Substitutions in a nanobody against a bacterial MBG domain-containing protein

Target, the MBG domain-containing protein: MVPNSSFRTVTPSDTYAIKGGPARALYVGGTGAVAALNENGVAVTFEAVPAGAVLPIATARVNATGTTATNIIAL

Starting binder, a nanobody (VHH): QVQLQESGGGLVQAGGSLRLSCAASGNVSSIRETGWYRQAPGKEREFVASISSRGIKFYADSVKGRFTISRDNAKNTVYLQMNSLKPEDTAVYYCAVLVLVDRRGGRYRFYWGQGTQVTVSS

Computed backbone of the complex, before any changes:
């Protein structure tokens, strides 16, 4: 279980990992697509992610390429 | 293809309870998360609760302690038990599923039900 105080804003980047370490899941505040690395370091794409959704992906990086969603929070 | 059927909405007095159901059919093995969202008149659709295929649950702060999400795998059905209902819970409730649509390409997509009306009178 992840406490609320550990939530971190994610800036999508094709080169830099999520600050503060990998996310256990992603909250998406603004609707759009999310491209994120799976556990093998391979990008997967979540299309049409609605605002407020929580994506069940553990990820070290959210890519800028392929991500149009906004206000992404590492949980 | 995944098809969703919501049910269980209706009119209830404040303090009452309702249980919503979201029955899935078709390619249900591709579902990775099922959730509930709601939209009140004049407001944006907002997240309520979700349950992942591994059973991990999330709740919006406004419903924690009052709503419980659960899944019956034998029936491919996700339930939202709504207790201690308030007039501000009045909305159309939508079931949504996160589906793996292309395993080789690593693509996931949300699909939506048609919604069920929940009305809480004071």
């Amino acid at each position: 279980m992840v406490p609320n105080s550990s939530f971190r804003t994610v800036t999508p980047s094709d080169t830099y990992a999520i600050k503060g370490g990998p996310a256990r899941a992603l909250y998406v505040g603004g609707t759009g697509a999310v491209a994120a690395l799976n556990e093998n370091g391979v990008a997967v794409t979540f299309e049409a992610v609605p605002a407020g959704a929580v994506l069940p992906i553990a990820t070290a990086r959210v890519n800028a390429t392929g991500t149009t969603a906004t206000n992404i929070i590492a949980l | 293809q995944v098809q969703l059927q919501e049910s269980g909405g209706g009119l209830v007095q404040a303090g009452g309870s309702l249980r919503l159901s979201c029955a899935a059919s078709g390619n249900v093995s591709s579902i990775r998360e099922t959730g509930w969202y709601r939209q009140a008149p004049g407001k944006e659709r907002e997240f309520v609760a979700s349950i992942s295929s591994r059973g991990i649950k999330f709740y919006a702060d406004s419903v924690k302690g009052r709503f419980t999400i659960s899944r019956d795998n034998a029936k491919n059905t996700v339930y939202l038990q709504m207790n201690s209902l308030k007039p501000e819970d009045t909305a159309v409730y939508y079931c949504a599923v996160l589906v793996l649509v292309d395993r080789r390409g690593g693509r996931y997509r949300f699909y939506w039900g048609q919604g069920t009306q929940v009305t809480v009178s004071s």

The site was a largely hydrophobic stretch of the target: a strand through Val44, Thr45 and Phe46, a loop from Glu47 to Ala51, and another strand leading to Pro56. The binder's CDR3 paired backbone to backbone with the first strand, while CDR1, CDR2 and the framework helped cover the rest. Numbering is sequential along each chain and follows no antibody scheme. All structures and outcomes were computed rather than measured, with each effect judged by comparing predicted interfaces. Each step altered the reference, meaning the best binder so far.

Step 1. R107Q and R109Y replaced two CDR3 arginines that formed salt bridges with target Glu47. Computationally, the variant bound far less favorably than the starting design, which remained the reference. It could not be placed reliably on the target. Losing the positive charges beside Glu47 was a likely cause, though the two substitutions were not separated.

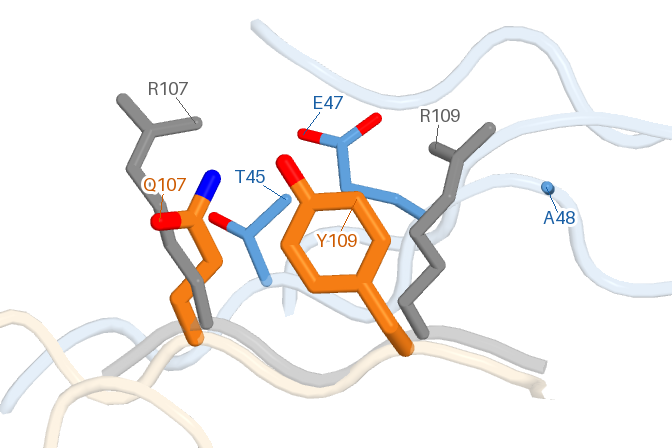
R107Q and R109Y near target Thr45, Glu47 and Ala48, with old side chains gray, new ones orange and target residues blue. In every panel, a dashed line is a polar contact in that particular model; the text follows the consensus of the predictions, so the two can differ.

Step 2. F58L changed a CDR2 residue that rested against target Val54. The substitution was predicted to destabilize binding and was dropped. The variant's position was uncertain, but leucine may have covered the valine less well than the broad ring had.

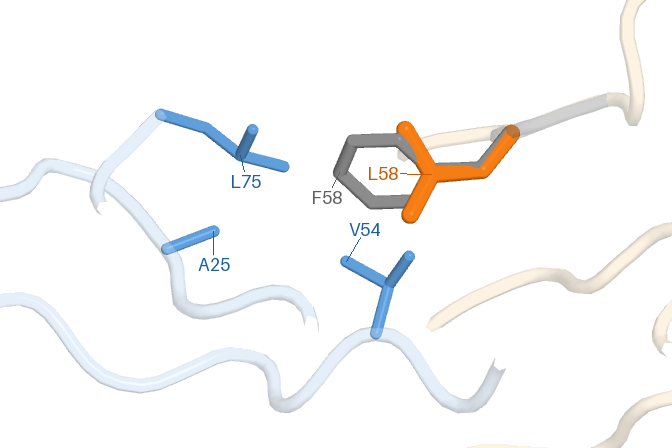
F58L, laid onto the reference pose, near target Ala25, Val54 and Leu75.

Step 3. Y108M replaced a CDR3 tyrosine that lay against target Val44 and Phe46 and shared backbone hydrogen bonds with Thr45 and Glu47. Modelled engagement of the target waned, and the reference stood. No dependable arrangement emerged; a flexible methionine was perhaps a poor substitute for a flat ring over this strand.

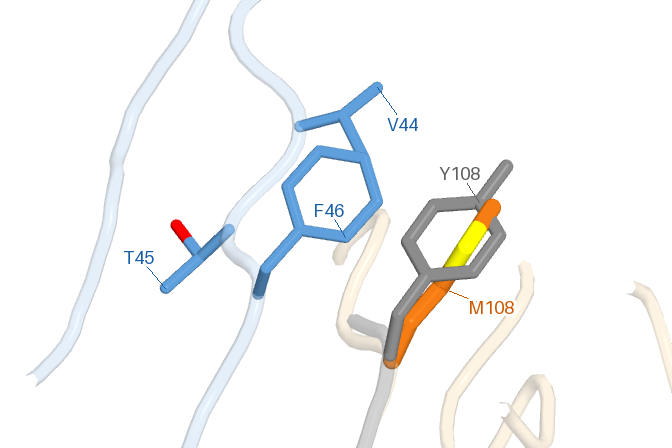
Y108M beside target Val44, Thr45 and Phe46.

Step 4. S52N and Y108D changed CDR2 Ser52, which grazed target Pro56, and the tyrosine covering target Val44 and Phe46. The predicted complex was much less stable, and neither substitution was kept. Its geometry was unresolved. Aspartate plausibly suited neither the hydrophobic patch nor the charge of target Glu47, although S52N could have contributed.

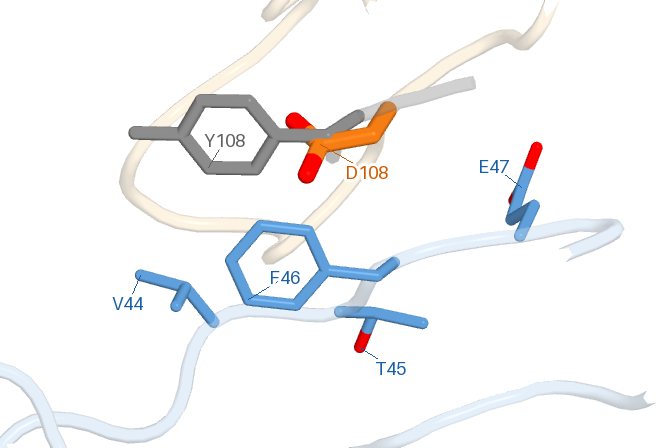
Y108D, laid onto the reference pose, near target Val44, Thr45, Phe46 and Glu47.

Step 5. L98M altered a CDR3 leucine that touched target Phe46 and Pro56. The binder showed a loss in predicted affinity, so leucine stayed. The new contacts were too uncertain to interpret, but with both residues hydrophobic, shape seemed the likely issue.

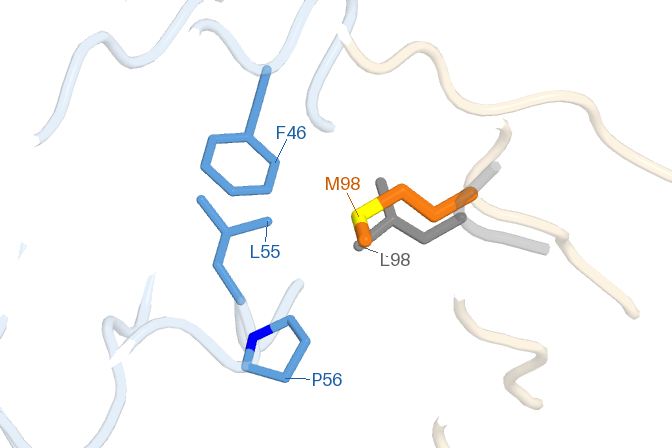
L98M near target Phe46, Leu55 and Pro56.

Step 6. G106L replaced a CDR3 glycine whose backbone was hydrogen-bonded to that of target Thr45. The swap left the nanobody a stronger predicted binder, and it became the reference. Leu106 kept the bond and reached target Val42 and Val44, while binder Arg109 stopped packing against target Glu47 but retained its salt bridge. Burying the valines probably supplied the gain.

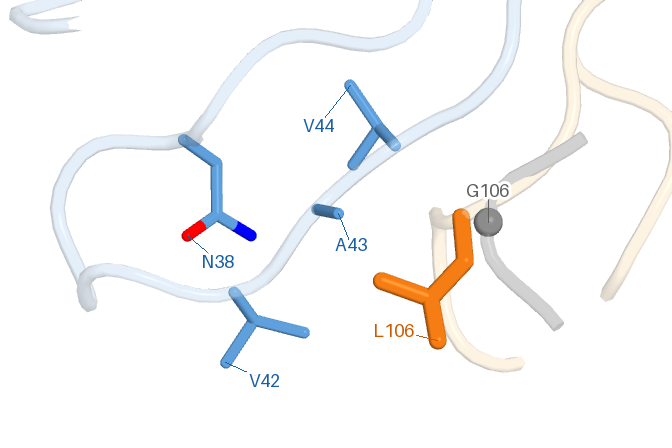
G106L near target Asn38, Val42, Ala43 and Val44.

Step 7. E33Q and K57I changed CDR1 Glu33, which leaned on target Pro56, and CDR2 Lys57, which had no consistent target contact. Computationally, the variant bound more favorably than the reference, and both substitutions were carried forward. Gln33 stayed on the proline and added a hydrogen bond to the backbone of target Val54; Ile57 remained unengaged. An amide can donate a hydrogen bond where a carboxylate cannot, which offered an explanation, but neither substitution was tested alone.

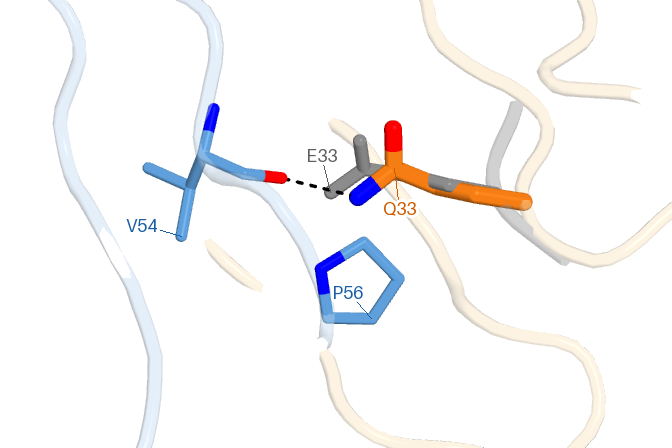
E33Q beside target Val54 and Pro56.

Step 8. Y108I replaced the CDR3 ring lying over target Val44 and Phe46. The computed verdict was strongly destabilizing for binding, and tyrosine was retained. Ile108 touched the same residues and kept the backbone bonds, so the contacts did not explain the loss. A β-branched side chain may have fitted this surface less closely than a ring.

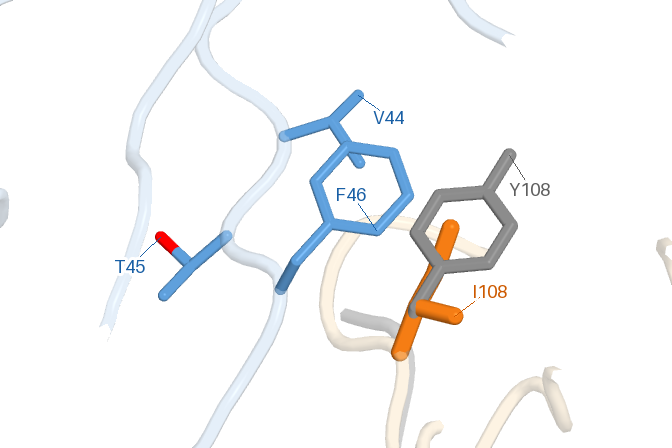
Y108I against target Val44, Thr45 and Phe46.

Step 9. S52G and L98I altered the serine at the edge of target Pro56 and the leucine against target Phe46 and Pro56. Predicted engagement waned sharply, and both were discarded. Gly52 made no lasting contact, while Ile98 kept the leucine's partners. Binder Tyr37, Phe47 and Phe58 lost their packing on target Pro50, Gly52 and Val54, respectively. Tyr37 instead hydrogen-bonded to the backbone of target Val54, and binder Phe110 met target Ala53. This suggested a shift in how the nanobody sat, which either substitution could have caused.

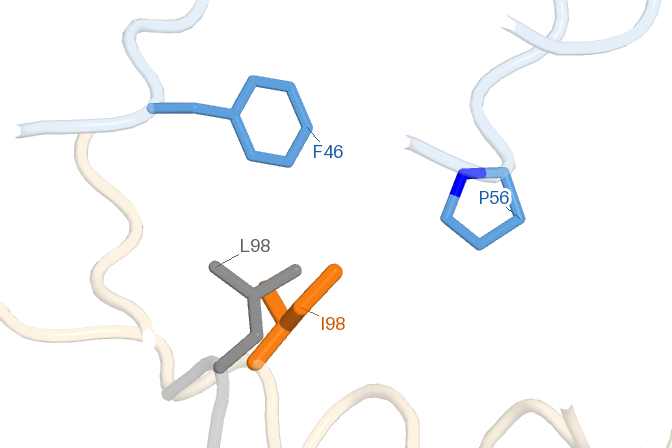
L98I near target Phe46 and Pro56.

Step 10. R32D reversed the charge of a CDR1 residue that only brushed target Pro56. The modelled complex was less stable, and the reference was unchanged. Asp32 touched the proline just as lightly, leaving no explanation in the contacts. A negative charge may have been unwelcome beside this nonpolar surface.

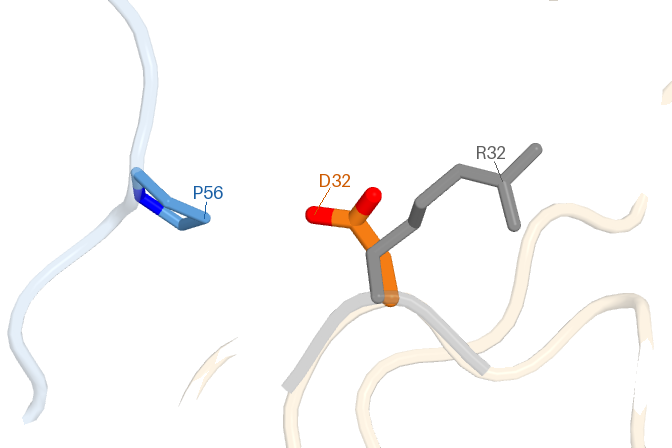
R32D near target Pro56.

Step 11. F110Y added a hydroxyl to the CDR3 ring that sat against target Val49, Pro50 and Leu55. Predicted affinity was about level with the reference, which was kept. Tyr110 met the same residues, suggesting that the ring did the work and the hydroxyl was tolerated.

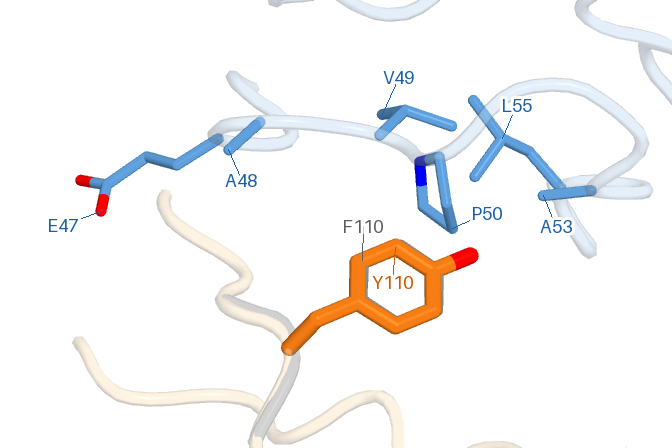
F110Y among target Glu47, Ala48, Val49, Pro50, Ala53 and Leu55.

Step 12. Q33Y and L106Y replaced the glutamine at target Val54 and Pro56 and the leucine on target Val42 and Val44. The swaps left a much weaker predicted binder and were not kept. Tyr33 preserved the hydrogen bond and packed against both Val54 and Pro56, whereas Tyr106 held its backbone bond and Val42 but lost Val44. Binder Tyr37 left target Pro50, and binder Phe110 gained target Ala53. One or both larger side chains may have nudged the nanobody out of its fit.

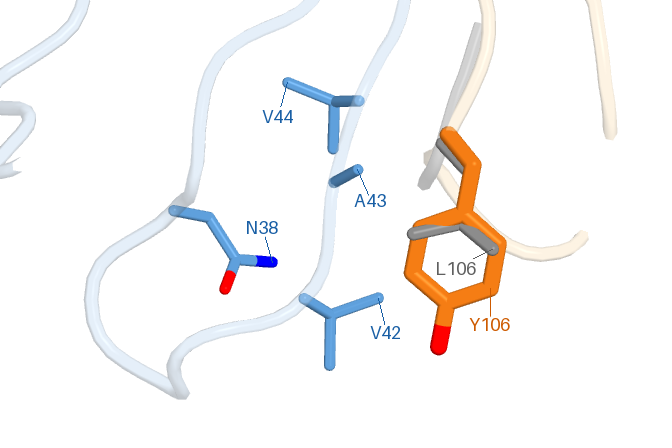
L106Y near target Asn38, Val42, Ala43 and Val44.

Step 13. I31F changed a CDR1 residue with no regular contact with the target. Computationally, the variant bound comparably to the reference and was set aside. Phe31 also stayed clear of the target, which probably explained the indifference.

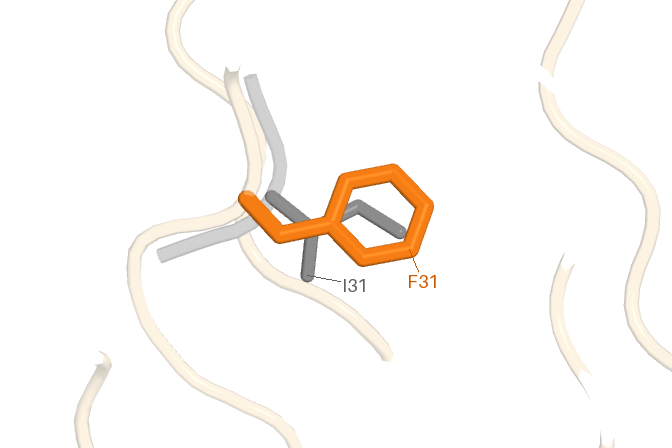
I31F, with no target residue close enough to be drawn.

Step 14. Q33E and L106N changed the glutamine hydrogen-bonded to target Val54 and the leucine covering target Val42 and Val44. The pair was predicted to destabilize binding greatly, and the reference stood. Glu33 kept only its contact with target Pro56, Asn106 kept only its backbone bond to target Thr45, and binder Tyr37 lost target Pro50. The missing hydrogen bond and hydrophobic cover were likely causes, in unknown proportions.

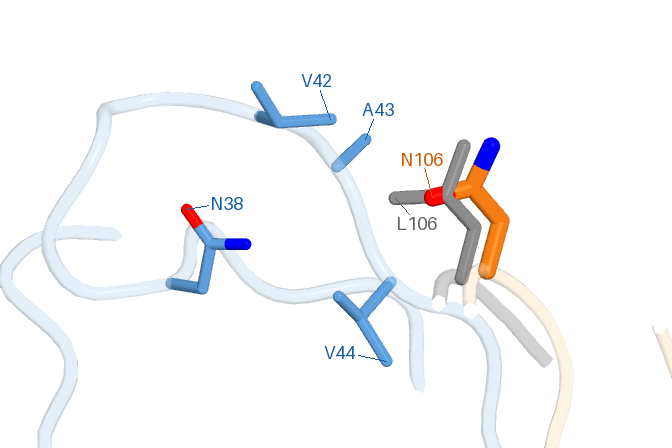
L106N near target Asn38, Val42, Ala43 and Val44.

Step 15. Y108F removed the hydroxyl from the ring over target Val44 and Phe46. Modelled engagement persisted essentially unchanged, and the reference kept tyrosine. Phe108 preserved both the packing and the backbone bonds. Set beside the methionine, aspartate and isoleucine variants, this pointed to the aromatic ring as the important feature.

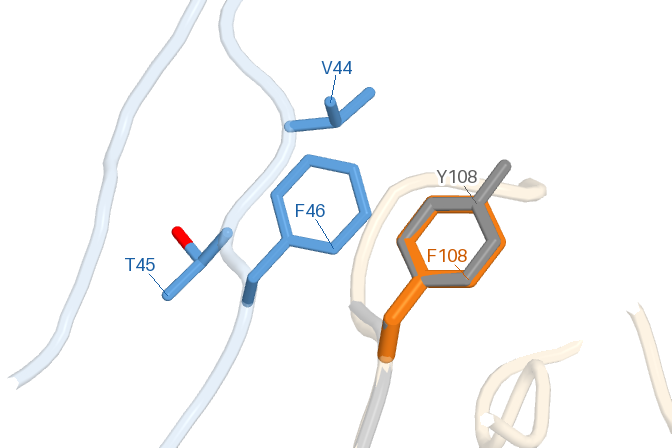
Y108F beside target Val44, Thr45 and Phe46.

Step 16. R32L and F110Y replaced the arginine skimming target Pro56 and the phenylalanine against target Val49, Pro50 and Leu55. The predicted complex was more stable, and the variant became the reference. Leu32 settled against target Pro56, as did binder Ser52, while binder Leu98 lost that contact. Tyr110 kept Val49 and Pro50 but not Leu55. Since F110Y alone had been neutral, hydrophobic packing by Leu32 was the likelier source of the gain, though a joint effect remained possible.

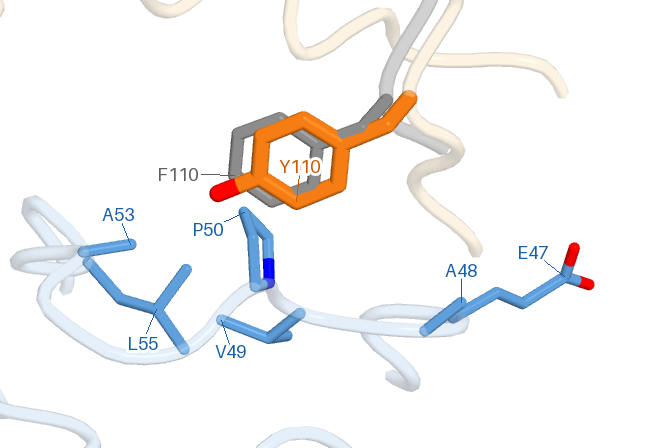
F110Y near target Glu47, Ala48, Val49, Pro50, Ala53 and Leu55.

The best design overall came from step 16 and carried R32L, E33Q, K57I, G106L and F110Y. It was predicted to bind far better than the starting nanobody, and its interface was modelled with confidence.

Final binder: QVQLQESGGGLVQAGGSLRLSCAASGNVSSILQTGWYRQAPGKEREFVASISSRGIIFYADSVKGRFTISRDNAKNTVYLQMNSLKPEDTAVYYCAVLVLVDRRGLRYRYYWGQGTQVTVSS

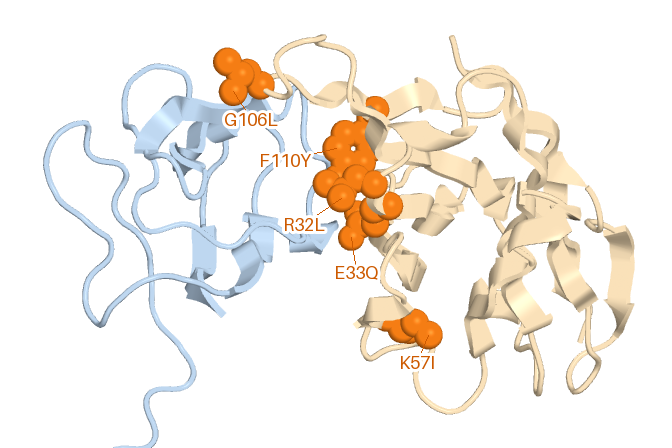
The whole final complex, with the target pale blue, the binder pale orange and side chains that differ from the start as orange spheres.

Against this target, the predictions favored a CDR3 whose backbone paired with target Thr45 and Glu47 and whose side chains covered the neighboring hydrophobic surface. That meant binder Leu106 on target Val42, tyrosine or phenylalanine at 108 over target Val44 and Phe46, Leu98 against target Phe46, and either ring at 110 on target Val49 and Pro50. Binder Arg107 and Arg109 supplied positive charge opposite target Glu47.

Around target Val54 and Pro56, the favored binder had a hydrophobic residue at 32, a neutral hydrogen-bond donor at 33 and phenylalanine at 58. Its framework aromatics completed the interface, with Tyr37 and Trp112 on target Pro50 and Phe47 on target Gly52, though these were never varied.

The predictions disfavored losing the binder's ring at 58 or 108, methionine at 98 and aspartate at 32. On the less certain evidence of paired substitutions, they also argued against removing both arginines at 107 and 109, and against isoleucine at 98, glycine or asparagine at 52, glutamate or tyrosine at 33, and asparagine or tyrosine at 106.